# Shaping a nanobody against cingulin

The target is cingulin from Limosilactobacillus equigenerosi, or possibly one domain of it. Its site spans two helical stretches, where hydrophobic side chains lie among charged ones.

Target sequence: MDKSELQQVQAALASEKEAYQKENQRVKDVLEEMVSVRNQLHDDYEGILDNTLALLTDEEDAELRKLAIQKYEQADSELMEGYRSAFSKTMDEWEDFKVTSRRKQAKLEDQIMTLKRKEK

Starting nanobody: QVQLVESGGGLVQPGGSLRLSCAASGFTVSDYTMAWFRQAPGKEREGVSWLLGSVGLTTYVDSVKDRFTISRHNANNTVYLQMNMLKPEDTAIYYCAASRRNLGFESGDYYDYWGQGTQVTVSS

Here is the predicted structure of the unmutated complex.
């Protein structure tokens, strides 16, 4: 016995809603990991600088302290640029998925409304 | 034309609860990164909680994790901060902020729009 057309469209809508929630959770997990990695690397960079400066305490070390600070600032800036680029790309991909998924759901919902009128 | 209006602050005993509201106009809250910041007397303003655009990711500063919950109601274009198990160190002016840029949990420099703030005081 075949499922009714209404039952088939209802199942397709339920499947698309499940796919939407699954992708949403996947994107959340990815973004959270990006933040965690950024924070850990920033903390690591600060620790390296702090340890380096603890070794460079004399007046004769002034140019080496300046160089160490400059290298830290460059590394941290590159870290933040990479983070922001990857985060922004991931958010753009999510928005594209969201638009496509919501469009599919709207079509299925309209089909359900139409089929429910035909059954009456 | 963008406006953020906070409410719900007040005086509460330690261990108590408050719910802050941030009513937004001029934009749709689900399209923006919404955040709560706070500033205690003599301290720098710090981020408390973030709710990221349509993806809906929430995060919190460690000191409020498991005690505070950020949420939104799209029908009334409002963001909330439910604050439970309040401590004296939570005493601050709380600010709602919004950013069109979906760059994650950034410092206040990346927020374009700010409310006027609402005072929360946790004292015996």
């Amino acid at each position: 016995m075949d499922k009714s057309e209404l039952q088939q469209v209802q199942a397709a809508l339920a499947s698309e809603k499940e796919a939407y929630q699954k992708e949403n959770q996947r994107v959340k997990d990815v973004l959270e990991e990006m933040v965690s990695v950024r924070n850990q690397l920033h903390d690591d960079y600060e620790g390296i600088l702090d340890n380096t400066l603890a070794l460079l305490t004399d007046e004769e070390d002034a140019e080496l302290r300046k160089l160490a600070i400059q290298k830290y600032e460059q590394a941290d800036s590159e870290l933040m640029e990479g983070y922001r680029s990857a985060f922004s790309k991931t958010m753009d991909e999510w928005e594209d998925f969201k638009v496509t998924s919501r469009r599919k759901q709207a079509k299925l919902e309209d089909q359900i409304m139409t089929l429910k009128r035909k059954e009456k | 034309q963008v406006q953020l209006v906070e409410s719900g602050g007040g005086l509460v005993q330690p261990g108590g609860s408050l719910r802050l509201s941030c009513a937004a106009s001029g934009f749709t809250v689900s399209d923006y990164t919404m955040a709560w910041f706070r500033q205690a007397p003599g301290k720098e303003r710090e981020g408390v909680s973030w709710l990221l655009g349509s993806v809906g990711l929430t995060t919190y500063v460690d000191s409020v994790k498991d005690r505070f919950t950020i949420s939104r109601h799209n029908a009334n274009n409002t963001v909330y901060l439910q604050m439970n198990m309040l401590k004296p160190e939570d005493t601050a002016i709380y600010y709602c902020a919004a950013s069109r840029r979906n760059l994650g949990f950034e410092s206040g420099d990346y927020y374009d729009y700010w409310g006027q703030g609402t005072q929360v005081t946790v004292s015996s």

All structures and binding outcomes here are computed estimates, untested by experiment. Residues are numbered sequentially along each chain, without an antibody numbering scheme.

The binder starts with its CDR2 loop against target Leu31, Met91 and Trp94, and its CDR3 loop around target Tyr83 and Arg84. Each round makes one or more swaps in the reference, the best binder so far.

## CDR2 and the Arg84 contact

Q: Round 1 swaps Ser54 to Leu and Gly56 to Lys. Is the binder predicted to become less sticky?

A: Yes, far less sticky in the model, so the reference stays. Binder Ser54 hydrogen-bonds to target Trp94 and Glu95 and rests against Lys98, while binder Gly56 grazes target Lys28. The variant has no reliable pose. Losing the hydroxyl or bringing two lysines together could each hurt.

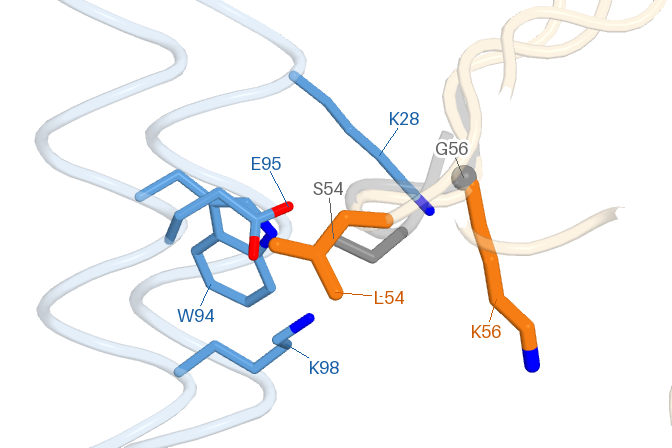
Ser54 to Leu and Gly56 to Lys on the earlier pose, with old side chains gray, new ones orange, and target Lys28, Trp94, Glu95 and Lys98 blue. In every panel, a dashed line is a polar contact in that particular model; a bond that most other predictions lack is treated as absent in the text.

Q: In round 2, how does predicted affinity change with Ser54 to Arg and Tyr110 to Trp?

A: It falls sharply, and neither swap is kept. Binder Tyr110 lies against target Arg84 and hydrogen-bonds to it. The variant cannot be placed with confidence, but tryptophan lacks tyrosine's hydroxyl, and a long, positive arginine may fit poorly beside target Lys98.

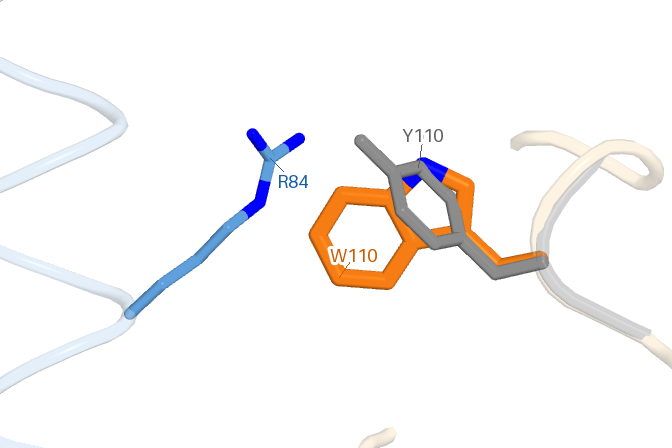
Tyr110 to Trp on the earlier pose, beside target Arg84.

Q: Would adopting round 3's Gly56 to Lys and Tyr110 to His improve predicted binding?

A: No, it is a predicted setback, and the starting design remains. No trustworthy pose emerges. The shorter histidine might fail to reach target Arg84, or the new lysine might repel target Lys28.

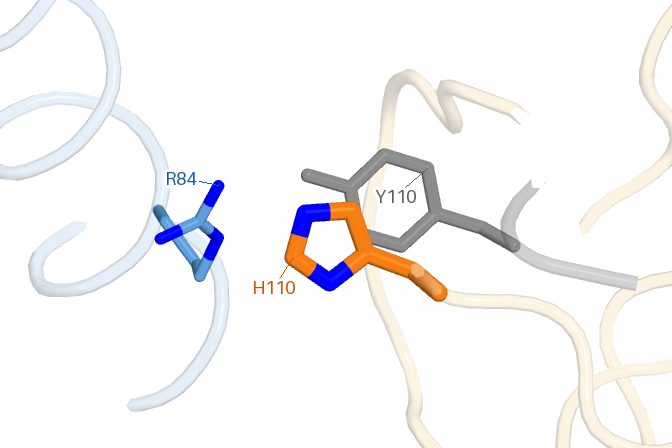
Tyr110 to His, beside target Arg84.

## The two loops around Phe87 and Met91

Q: Where does round 4's Leu103 to His land relative to the reference?

A: Above it in predicted binding, so it becomes the reference. Binder Leu103 leans on target Arg84, with a backbone hydrogen bond to Tyr83, whereas His103 only brushes target Tyr83 and Phe87.

The surrounding contacts change too. The backbone of binder Gly104 gains hydrogen bonds to target Arg38 and Tyr83. However, target Arg84 loses its bonds to binder Glu106 and Tyr110 and now has the like-charged binder Arg101 nearby, and binder Phe105 leaves target Val35. This mixed exchange does not clearly explain the gain.

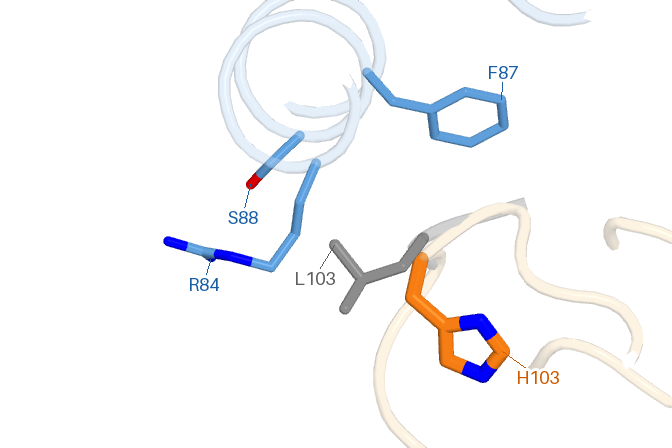
Leu103 to His, with target Arg84, Phe87 and Ser88.

Q: With Val55 to Gly in round 5, is the binder expected to become less sticky?

A: Yes, the predicted loss is large, so valine stays. Binder Val55 nestles against target Val27, Met91 and Trp94, and its backbone hydrogen-bonds to Asn24. The variant finds no convincing pose, probably because glycine empties this hydrophobic patch and loosens the loop.

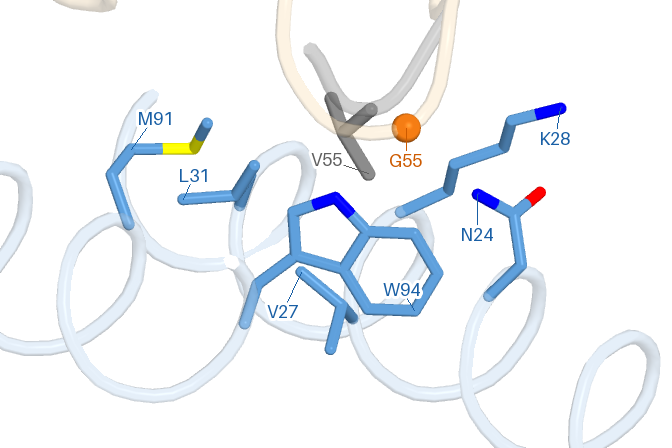
Val55 to Gly on the earlier pose, among target Asn24, Val27, Met91 and Trp94.

Q: What happens to predicted affinity in round 6, with Asn102 to Ser and Gly104 to Asp?

A: It rises, and both swaps carry forward. Binder position 102 moves its contact from target Met91 to Phe87. Binder Asp104 gives up glycine's backbone bonds but settles against target Arg84 in a salt bridge. Binder His103 also gains contact with target Arg84 and Phe87, plus a backbone bond to Tyr83. The charge pair is a plausible reason, though neither swap is tested alone.

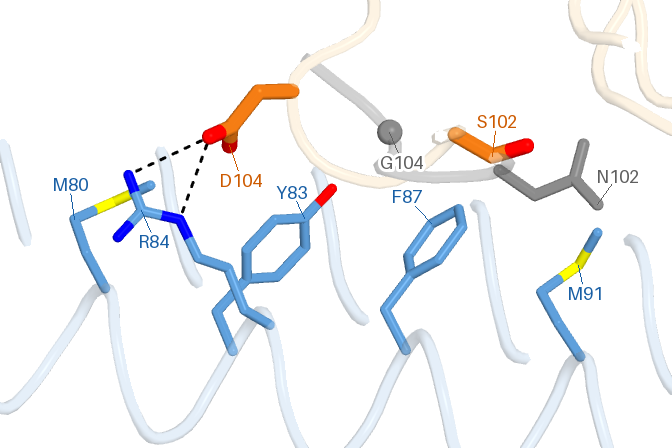
Gly104 to Asp and Asn102 to Ser, with the old binder laid onto the new pose, near target Tyr83, Arg84, Phe87 and Met91.

Q: Would adopting round 7's Leu57 to Phe improve predicted binding?

A: No, the model sees a lateral change, and leucine stays. Both side chains lie against target Lys28, Leu31 and Glu32. Elsewhere, target Phe87 exchanges binder partners and binder His103 loses its backbone bond. The larger ring seems to offer no net advantage.

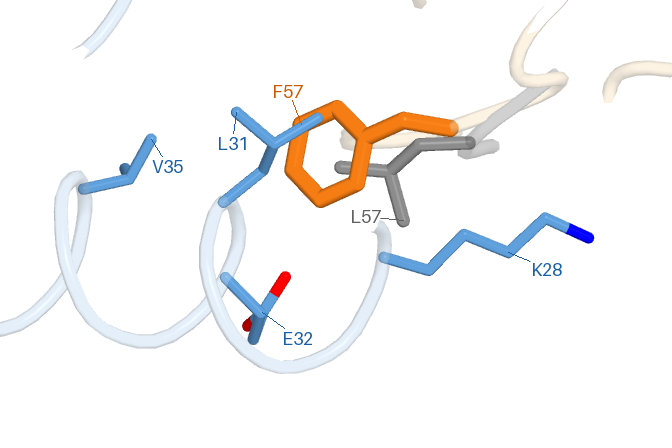
Leu57 to Phe, with target Lys28, Leu31, Glu32 and Val35.

Q: Round 8 swaps Ser102 to Leu and Asp104 to Phe. Where does it land against the reference?

A: Far below it in predicted binding, and both swaps are dropped. There is no dependable pose to inspect. Phenylalanine cannot form the salt bridge to target Arg84, and either bulky newcomer might crowd the loop.

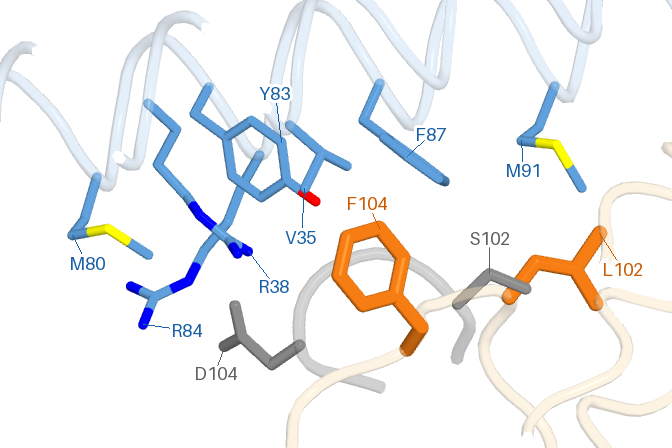
Asp104 to Phe and Ser102 to Leu on the earlier pose, near target Arg38, Tyr83, Arg84 and Phe87.

Q: Do Gly56 to Tyr and Asp104 to Leu, in round 9, make the modelled binder less sticky?

A: Yes, much less sticky by prediction, so the reference holds. The binding geometry is uncertain. Again a hydrophobic residue replaces the acid that pairs with target Arg84, although a large tyrosine near target Lys28 could also contribute.

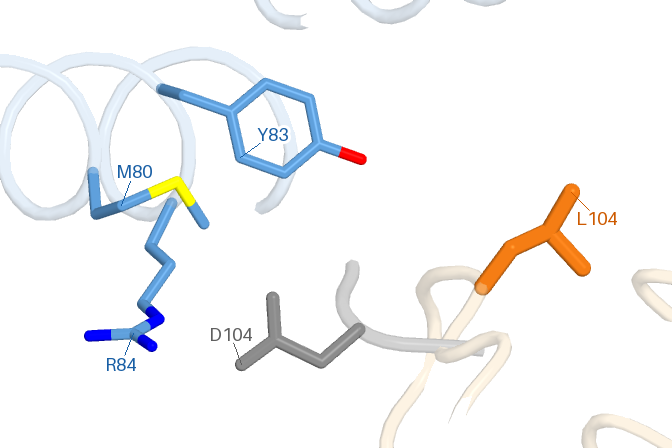
Asp104 to Leu on the earlier pose, with target Met80, Tyr83 and Arg84.

## CDR2 along the hydrophobic patch

Q: How does predicted affinity respond to round 10's Leu57 to Arg?

A: It drops steeply, and leucine is retained. The model cannot settle on a placement. Arginine could in principle pair with target Glu32, but it brings positive charge near Lys28 and Leu31. Since phenylalanine is tolerated, this position appears to prefer a hydrophobic side chain.

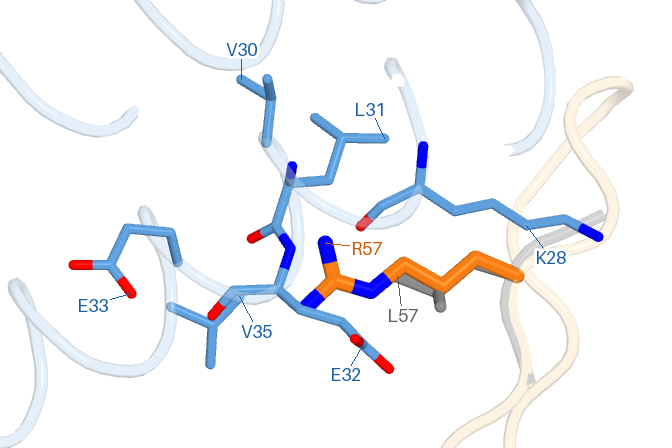
Leu57 to Arg on the earlier pose, near target Lys28, Leu31 and Glu32.

Q: Would round 11's Val55 to Gly and His103 to Val improve on the reference?

A: No, they are a large predicted setback and are discarded. The reference has binder Val55 in the hydrophobic patch and His103 against target Arg84 and Phe87, while the variant has no reliable pose. Glycine at 55 is damaging alone in round 5, so this says little about valine at 103.

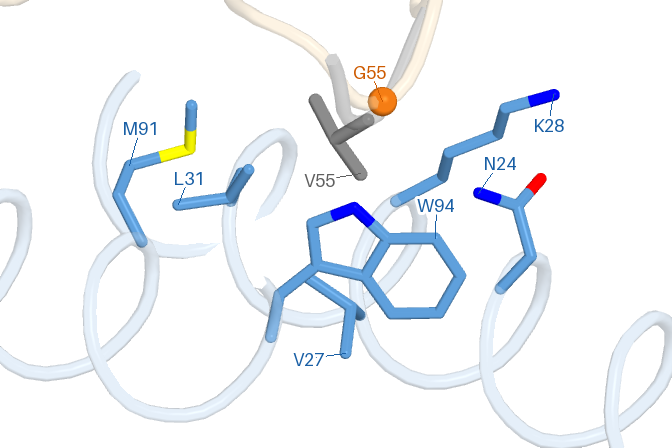
Val55 to Gly on the earlier pose, with target Val27, Leu31, Met91 and Trp94.

Q: Where does Leu52 to Ala, in round 12, stand relative to the reference?

A: Below it in predicted binding, so leucine stays. Binder Leu52 only skims target Phe87 and Met91, and alanine skims just Met91. Binder His103 loses its hold on target Tyr83 and Phe87, and binder Leu57 leaves target Lys28, although binder Ser102 and Phe105 gain contacts. Leucine may matter by supporting its neighbours.

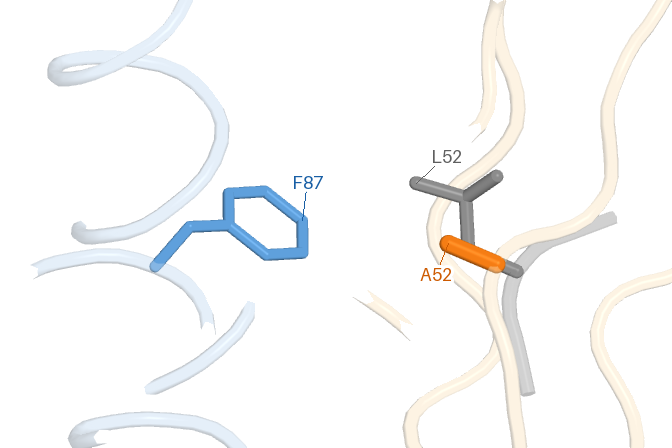
Leu52 to Ala, beside target Phe87.

## The charged borders of the site

Q: With Gly56 to Leu and Glu106 to Pro in round 13, is the binder predicted to be less sticky?

A: Yes, far less in the model, and neither swap is kept. In the reference, binder Glu106 now forms a salt bridge with target Arg38. Pro106 merely grazes target Met80, and Leu56, like glycine, hardly meets target Lys28. The pose shifts, pulling binder Val55 off target Asn24, Val27 and Leu31. The lost charge or proline's rigid backbone may be responsible, though leucine cannot be excluded.

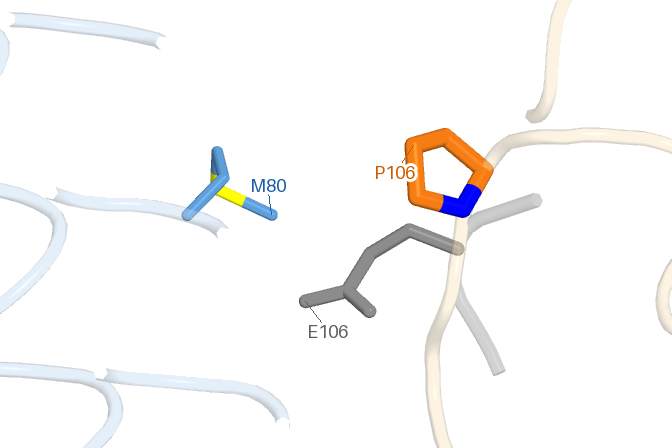
Glu106 to Pro, with the old binder laid onto the new pose, near target Met80.

Q: What do round 14's Gly56 to Asp and His103 to Ile do to predicted affinity?

A: It rises, and this variant becomes the reference. Binder Asp56 gains a backbone hydrogen bond with target Lys28, whose positive charge may also suit the acid. Binder Ile103 keeps histidine's contact with target Arg84 and Phe87 but not its bond to Tyr83. Binder Ser54 gains backbone bonds with target Trp94 and Lys98, and binder Phe105 replaces Ser102 against target Phe87. Either swap, or both, could supply the benefit.

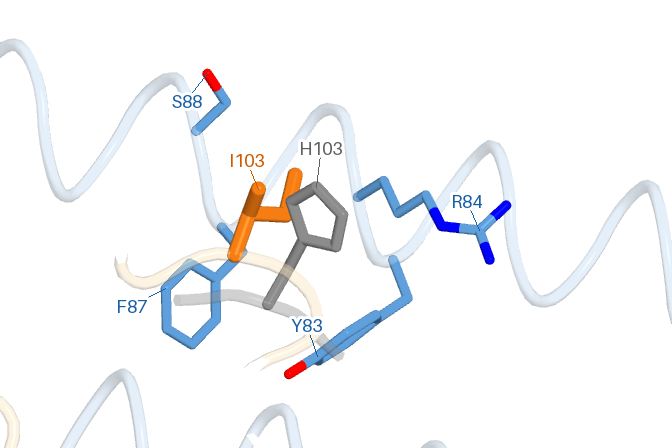
His103 to Ile, with target Tyr83, Arg84, Phe87 and Ser88.

Q: Would taking up Ser54 to Asp and Glu106 to Ser in round 15 improve predicted binding?

A: No, the predicted setback is severe, and the reference stands. No credible pose is found. Aspartate might be repelled by target Glu95, a hydrogen-bond partner of binder Ser54, while serine at 106 cannot keep the salt bridge to target Arg38.

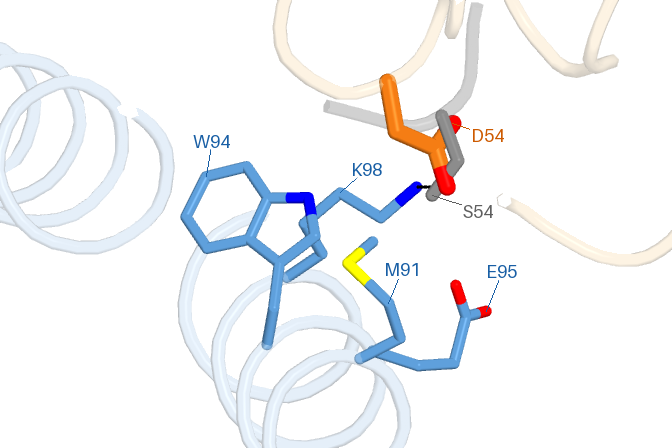
Ser54 to Asp, with target Met91, Trp94, Glu95 and Lys98.

Q: Where does Glu106 to Ser alone, in round 16, land relative to the reference?

A: Far below it in predicted binding, so glutamate stays. The pose is again unresolved. Short, neutral serine probably fails to replace the charge pairing with target Arg38. This swap could account for round 15 by itself, leaving the effect of aspartate at 54 unknown.

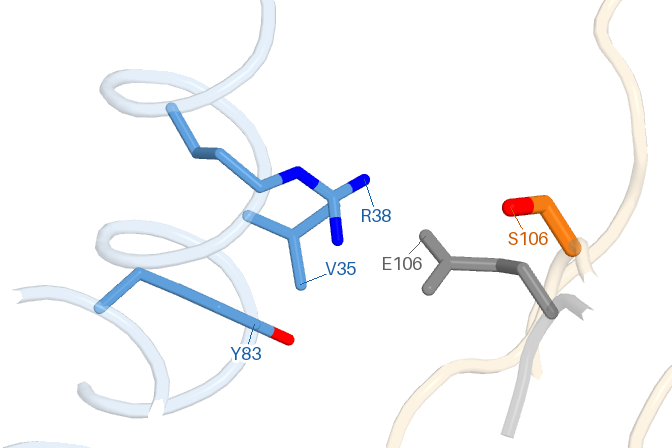
Glu106 to Ser on the earlier pose, with target Val35, Arg38 and Tyr83.

## The whole interface

The best design comes from round 14 and carries Gly56 to Asp, Asn102 to Ser, Leu103 to Ile and Gly104 to Asp. It is predicted to bind far better than the start, with a confidently modelled interface.

Final nanobody: QVQLVESGGGLVQPGGSLRLSCAASGFTVSDYTMAWFRQAPGKEREGVSWLLGSVDLTTYVDSVKDRFTISRHNANNTVYLQMNMLKPEDTAIYYCAASRRSIDFESGDYYDYWGQGTQVTVSS

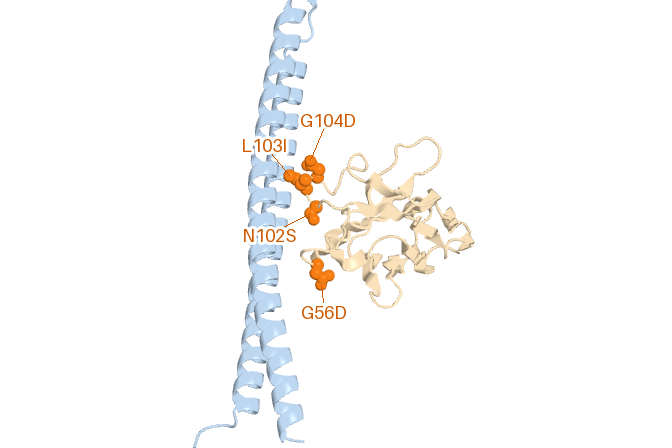
The final complex, with the target pale blue, the binder pale orange and side chains that differ from the start as orange spheres.

In the binder's CDR2, the predictions favor hydrophobic Val55 against target Val27, Leu31, Met91 and Trp94, leucine or phenylalanine at 57, and leucine over alanine at 52. Small, polar Ser54 near target Glu95 and Lys98 and acidic Asp56 near target Lys28 also appear suitable, on evidence from paired swaps only.

In CDR3, they favor acids facing the target's arginines: binder Glu106 with Arg38 and, less directly tested, binder Asp104 with Arg84. Alongside these, hydrophobic Ile103 and Phe105 cover target Phe87.

The predictions argue most clearly against glycine at binder position 55, arginine at 57 and serine at 106. Bulky residues at 54 and hydrophobic ones at 104 also look worth avoiding, though their partner swaps may share the blame.